Scientist: The target is a D-alanyl-D-alanine carboxypeptidase from Bacillales, possibly just one domain of it: MPSLSPHSSSGRQAEQNQTSHTISSKEKTPASSSKARPVSWNKPSGGSYPVIGKNEPLWIDVAIKKQKVYIKSGSRTLYTMQASTGLDSSPDTTTPTGTYYIQAERGKWFYSPKYKEGAKYWVSWKNHGEFLFHSVPMNQNKQVLPADAANLGKKDSHGCIHLTVPDAKWVYEHIPYNTKVVIHA

The starting design is a minibinder of 69 residues: MSIFEEFYLEHLKEYDKEFADDMLEFFKEVYNGKFSEEAFRKLRKKHGENIRDAYKLLKAFLKFIKKRQ

In silico complex, binder last:
Amino acid sequence: MPSLSPHSSSGRQAEQNQTSHTISSKEKTPASSSKARPVSWNKPSGGSYPVIGKNEPLWIDVAIKKQKVYIKSGSRTLYTMQASTGLDSSPDTTTPTGTYYIQAERGKWFYSPKYKEGAKYWVSWKNHGEFLFHSVPMNQNKQVLPADAANLGKKDSHGCIHLTVPDAKWVYEHIPYNTKVVIHA
Amino acid sequence: MSIFEEFYLEHLKEYDKEFADDMLEFFKEVYNGKFSEEAFRKLRKKHGENIRDAYKLLKAFLKFIKKRQ
Repeated sequence: MPSLSPHSSSGRQAEQNQTSHTISSKEKTPASSSKARPVSWNKPSGGSYPVIGKNEPLWIDVAIKKQKVYIKSGSRTLYTMQASTGLDSSPDTTTPTGTYYIQAERGKWFYSPKYKEGAKYWVSWKNHGEFLFHSVPMNQNKQVLPADAANLGKKDSHGCIHLTVPDAKWVYEHIPYNTKVVIHA
Repeated sequence: MSIFEEFYLEHLKEYDKEFADDMLEFFKEVYNGKFSEEAFRKLRKKHGENIRDAYKLLKAFLKFIKKRQ
């Protein structure tokens, strides 16, 4: 069973969601507030995960305008994740664009008393723990914060990239050290 | 009050004691010109629960001492 099948990923990938998100087909819907269901923080956001081959030429494509994280192999999209990147309220909250590489630091849990937020399954991509992929934020008792859960799929962070809990776990378990990460508008 | 006690009160008191103490000891070495990337890496590994803030605290400390020079 080829979990790396581009057909499955292509058929359900964010491009279909992107097209729906552009709202061109929603002209007749009510001012179109998308009635799209909220992203479920406790589920894979793109369906069944791919099987990753040994030495797969993986890279991660983070599309800030789309609020998506694409797991890619060469030009193929293997999986599309819903994400929340940094708020544009100041330079200190934005997710930095550019090319980065997954760093050695990762873990199952962190908590910041300063921000009163923690998260599961963090993986560093800049400044050795400062900028992370991680789960939707949680309180010190590891309970998901309702506001951040509700905002998943929209900008919400102070620079890190929030994922559903299973998506963060998948990244933690399968994305190797030194994997290229391209972050763009 | 020493610069280290001042930094502790402004930046470290809200963290668990073991982490705060280890960070302060490391910052005393940094203050004396003894920055060790290996020591900092080990500190980050030991205190993985505080990973998000460890690097930020180093930057805050460097800024803190620069203001007082």

How does it sit on the target?

Colleague: All the structures and binding outcomes here are computed, not measured. The binder's fourth helix supplies most of the interface. Its Ile51 lies against target Phe110, Trp122 and Gly129, while Arg52 meets target Phe110 and Cys160 and hydrogen-bonds to the backbone of Glu130. Further along, binder Asp53, Tyr55, Lys56 and Lys59 engage target Ser112, Asn127 and Glu130.

Elsewhere, binder Arg44 in the third helix forms a salt bridge with target Glu105. In the binder's loops, Glu49 touches target Trp109 and pairs its backbone with that of Tyr111, and Glu14 and Tyr15 rest on target Pro113.

Scientist: Binder Lys59 forms a salt bridge with target Glu130. What does Lys59Pro do?

Colleague: It ranks worse, so the starting design remains the parent, the one each new replacement is made in. The variant cannot be placed on the target with confidence. Proline removes the charge and tends to disrupt helices, and either could matter.

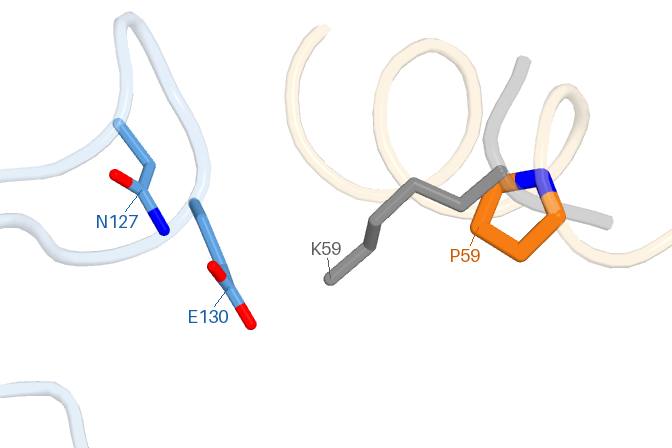
Lys59Pro near target Asn127 and Glu130, with the old side chain gray, the new one orange and target residues blue. Here and below, any dashes link polar atoms that lie close in one sampled model; the discussion ignores those that don't recur across predictions.

Scientist: What about Asn50Tyr? That loop asparagine only grazes target Tyr111.

Colleague: The design is predicted to bind far more tightly and becomes the parent. Tyr50 lies against target Pro113, while binder Arg52 gains contact with target Leu132, and binder Tyr55 with target His128. Aromatic rings often stack well on proline, which may help seat the adjoining helix.

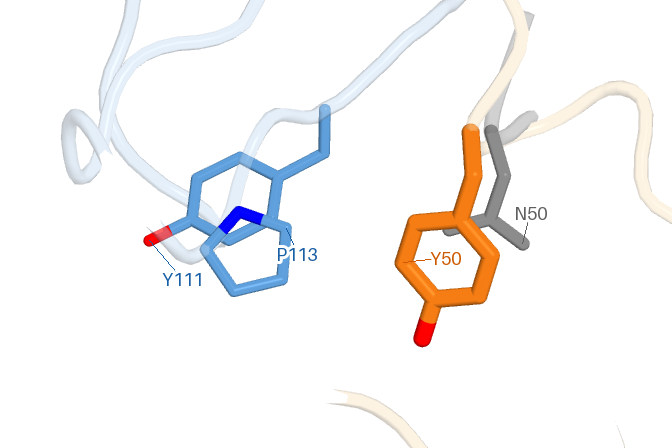
Asn50Tyr with target Tyr111 and Pro113.

Scientist: With Tyr50 now on target Pro113, how does Tyr50Met fare?

Colleague: Predicted affinity decreases, and tyrosine stays. Methionine also reaches Pro113, but a flexible chain may cover it less well than a flat ring.

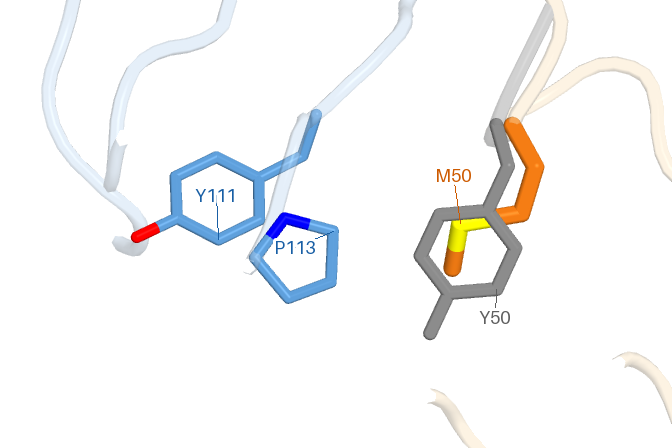
Tyr50Met with target Tyr111 and Pro113.

Scientist: And Tyr50Leu, at the same contact with Pro113?

Colleague: It ranks worse than the parent. Leucine touches the proline, and binder Tyr55 picks up target Glu130, but binder Arg44 and Tyr55 both lose target His128. Being hydrophobic seems not to be enough at position 50.

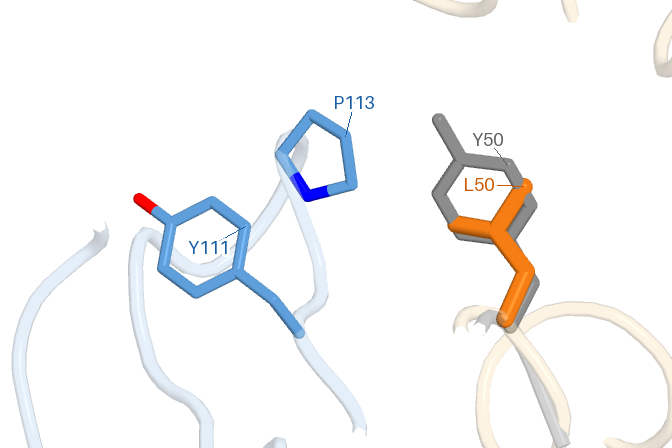
Tyr50Leu beside target Tyr111 and Pro113.

Scientist: Binder Ile51 sits among target Phe110, Trp122 and Gly129. What happens with Ile51Trp?

Colleague: That is predicted to be severely damaging, so isoleucine is kept. No reliable arrangement of the complex emerges. The likely reason is that a space suited to isoleucine cannot take the much larger indole ring.

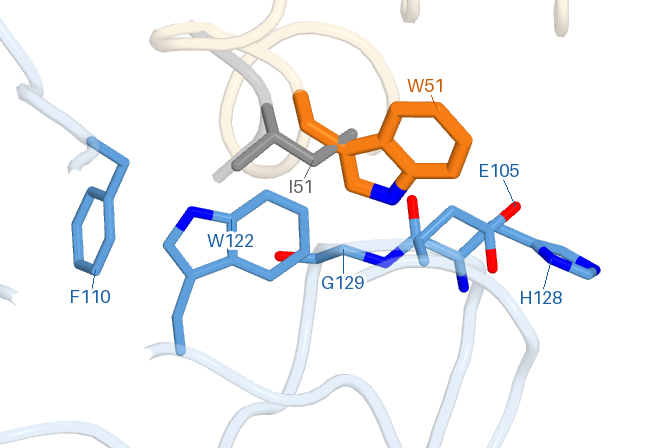
Ile51Trp laid onto the parent's pose, with target Glu105, Phe110, Trp122, His128 and Gly129.

Scientist: Binder Asp53 touches target Ser112 and hydrogen-bonds to it. What is the effect of Asp53Gly?

Colleague: The predicted effect is negative, and the parent is unchanged. Glycine makes no consistent contact with the target. It has no side chain to accept the hydrogen bond, and its flexibility may also loosen the helix.

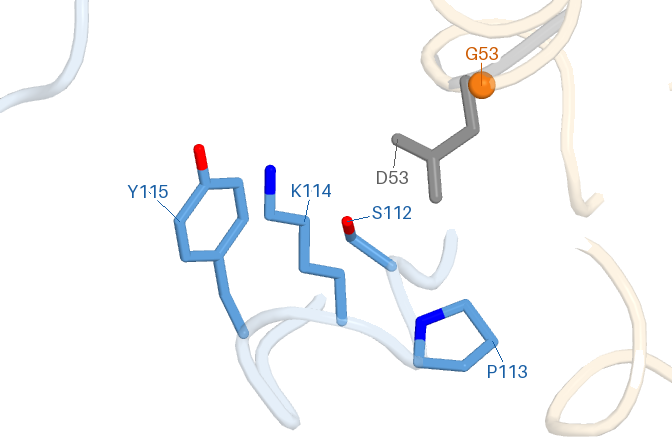
Asp53Gly with target Ser112, Pro113, Lys114 and Tyr115.

Scientist: How about Lys56Tyr? The lysine lies along target Glu130 and forms a salt bridge with it.

Colleague: This design is predicted to bind more weakly, so lysine stays. The tyrosine meets target Lys114 instead, and binder Tyr55 trades target His128 for Glu130. The new packing apparently does not make up for the lost charge pair.

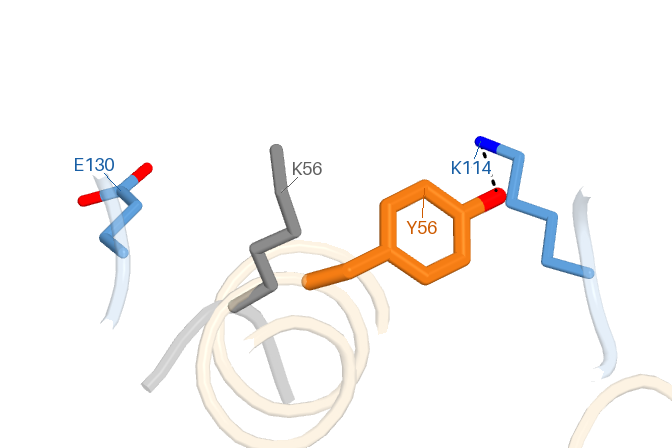
Lys56Tyr with target Lys114 and Glu130.

Scientist: Back at binder Lys59 and its salt bridge to Glu130, what does Lys59Phe give?

Colleague: It ranks far worse and is dropped. Phenylalanine finds no stable partner, and the binder shifts, parting its Arg44 from target His128 and its Tyr55 from target Asn127. Phenylalanine fits a helix much better than proline does, so the two replacements together point to the lysine's charge as important.

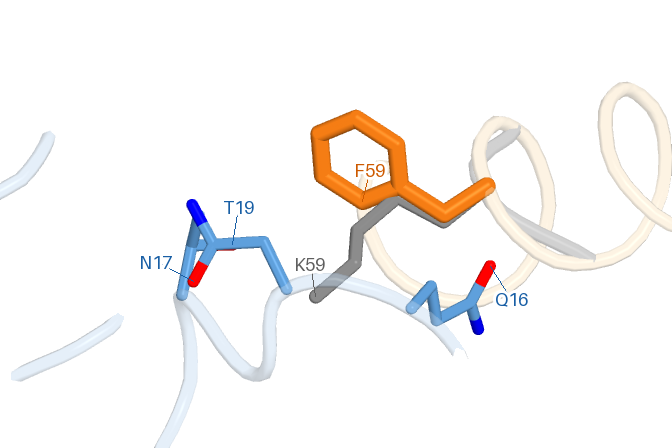
Lys59Phe with the parent laid onto the new pose, showing target Gln16, Asn17 and Thr19.

Scientist: Binder Tyr15 rests on target Pro113 from a loop. What comes of Tyr15Leu?

Colleague: Predicted affinity decreases sharply, and Tyr15 is retained. Leucine still touches Pro113, so the contacts alone don't explain the drop. The tyrosine's shape or hydroxyl may matter.

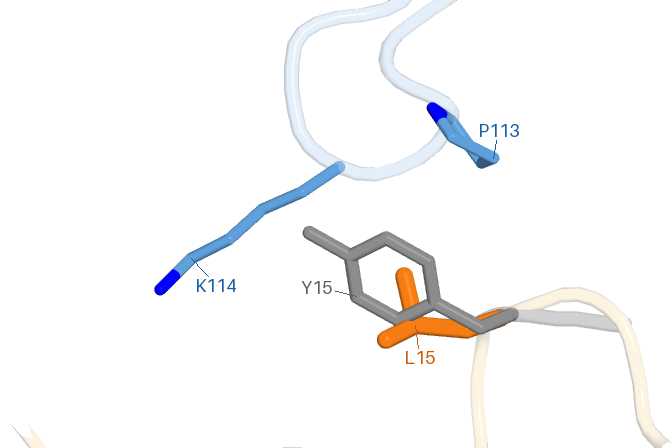
Tyr15Leu with the parent laid onto the new pose, showing target Pro113 and Lys114.

Scientist: In the parent, Glu49 has just its backbone hydrogen bond to target Tyr111. What does Glu49Leu do?

Colleague: It is predicted to be advantageous, and the new parent carries Asn50Tyr/Glu49Leu. Leucine keeps the backbone bond and adds packing against target Phe110 and Tyr111, although binder Tyr55 loses target His128. A nonpolar side chain probably suits this aromatic strand better than a carboxylate does.

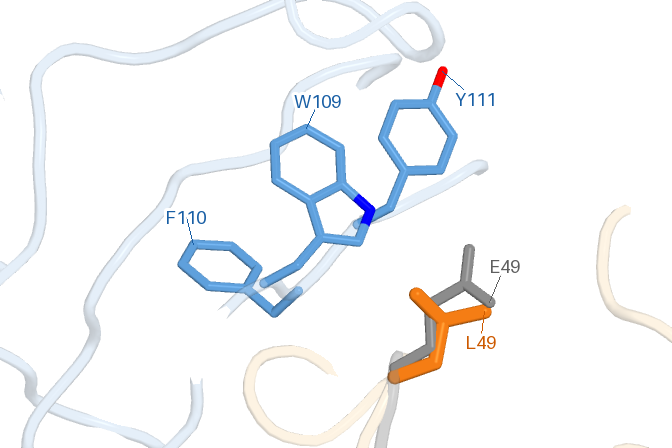
Glu49Leu with target Trp109, Phe110 and Tyr111.

Scientist: Tyr50 still lies on target Pro113. How does Tyr50Leu fare with Leu49 beside it?

Colleague: Here it is predicted to bind far more weakly, so Tyr50 stays. Leu50 keeps the proline contact, but binder Leu49 moves its packing from target Tyr111 to Trp109, and binder Arg44 loses its salt bridge to target Glu105. Binder Tyr15 and Lys56 gain target Lys114 and Tyr115, respectively. The ring at position 50 may help hold the wider interface in register.

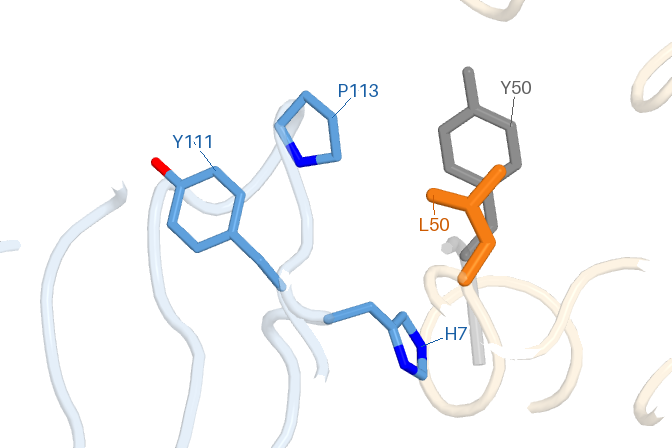
Tyr50Leu with the parent laid onto the new pose, showing target His7, Tyr111 and Pro113.

Scientist: And Tyr15Trp, at the binder's other tyrosine on Pro113?

Colleague: The predicted effect is strongly negative, and the parent stands. Tryptophan touches target Pro113 and Lys114, while binder Asp53 loses its packing against target Ser112. The larger ring may disturb the fit nearby. Taken with the leucine result, this suggests that position 15 needs something close to tyrosine's size and shape.

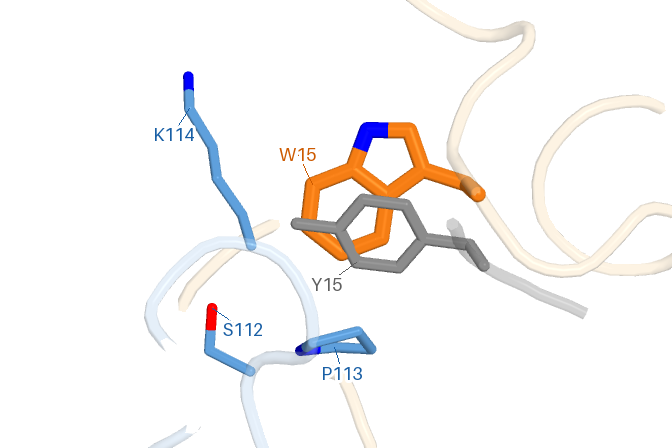
Tyr15Trp with target Ser112, Pro113 and Lys114.

Scientist: Next door, binder Glu14 now only brushes target Pro113 and Lys114. What about Glu14Pro?

Colleague: Predicted affinity increases, and this design becomes the parent. Pro14 settles against target Pro113. The glutamate had little contact to lose, and proline may both add nonpolar surface and stiffen the loop that presents Tyr15.

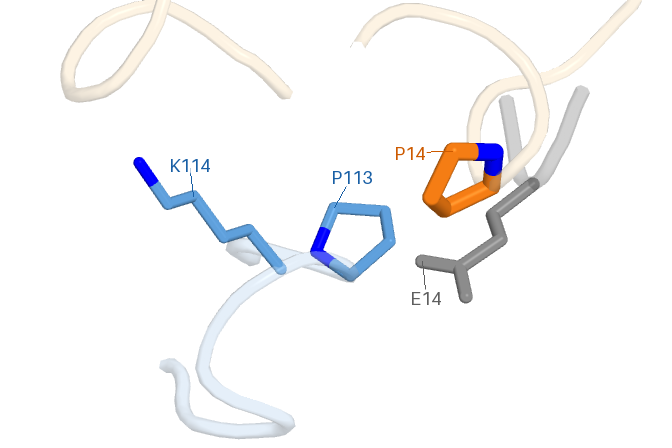
Glu14Pro with target Pro113 and Lys114.

Scientist: Binder Arg52 lies against target Phe110, Leu132 and Cys160. What happens with Arg52Ala?

Colleague: It is predicted to be highly damaging, so arginine remains. The binder's position becomes uncertain. Arginine's long side chain offers packing surface as well as charge, and alanine is probably too short to reach this hydrophobic patch.

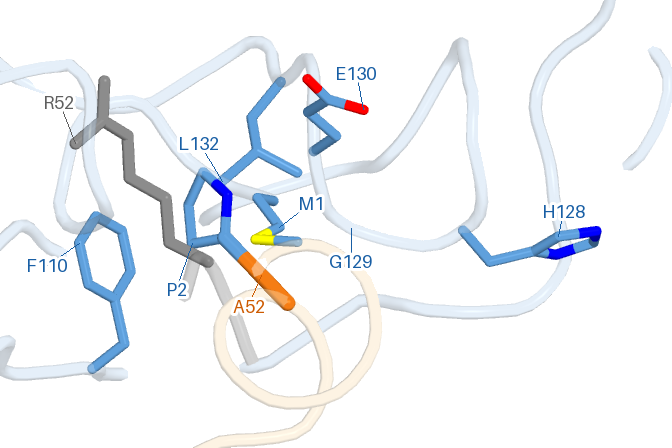
Arg52Ala with target residues including Phe110, His128, Gly129, Glu130 and Leu132.

Scientist: Binder Leu49 contacts target Phe110 and Tyr111, with the backbone bond to the latter. How does Leu49Tyr do?

Colleague: It ranks far worse, and leucine is kept. Tyrosine preserves the backbone bond and the Tyr111 contact, but touches target Trp109 in place of Phe110. Glutamate also missed Phe110, so a compact nonpolar group that fits against that ring may be what counts.

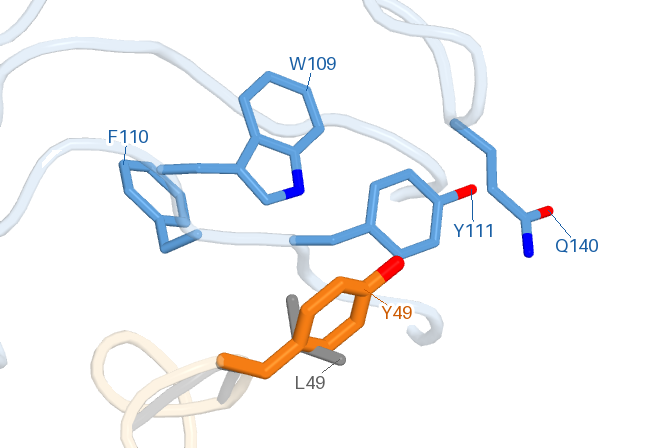
Leu49Tyr with target Trp109, Phe110, Tyr111 and Gln140.

Scientist: Which design is best overall?

Colleague: The one carrying Glu14Pro/Glu49Leu/Asn50Tyr. It ranks far better than the start, and its interface is predicted with confidence. Its sequence is: MSIFEEFYLEHLKPYDKEFADDMLEFFKEVYNGKFSEEAFRKLRKKHGLYIRDAYKLLKAFLKFIKKRQ

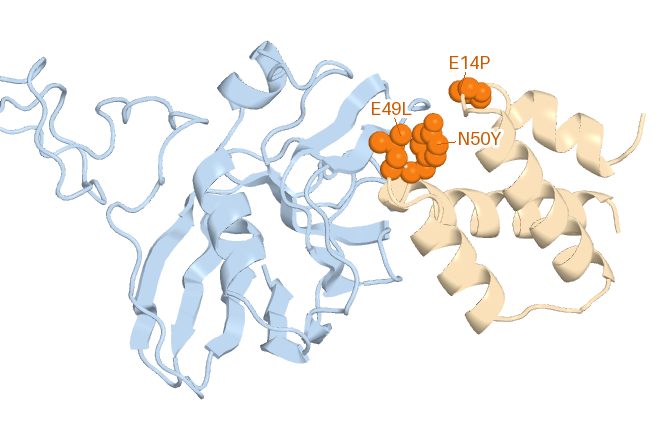
The whole final complex, with the target pale blue, the binder pale orange and the side chains of Glu14Pro/Glu49Leu/Asn50Tyr as orange spheres.

Scientist: So what does this target want from a binder?

Colleague: The predictions favor rings around target Pro113, with proline at binder position 14 and tyrosines at 15 and 50. Around target Phe110, they favor the aliphatic Leu49 and Ile51 and the long Arg52, with the backbone of position 49 bonded to target Tyr111. Polar partners complete the site: binder Asp53 for target Ser112, and binder Lys56 and Lys59 for target Glu130. Binder Arg44 and Tyr55 also sit in the interface, though no replacement tests them.

The predictions disfavor larger aromatics at 15, 49 and 51, aliphatic substitutes for the tyrosines at 15 and 50, cutting back the side chains at 52 and 53, and removing the positive charges that face Glu130. The predicted gains come from binder loop positions where a lightly engaged polar side chain gives way to one that fits the target's nonpolar surface.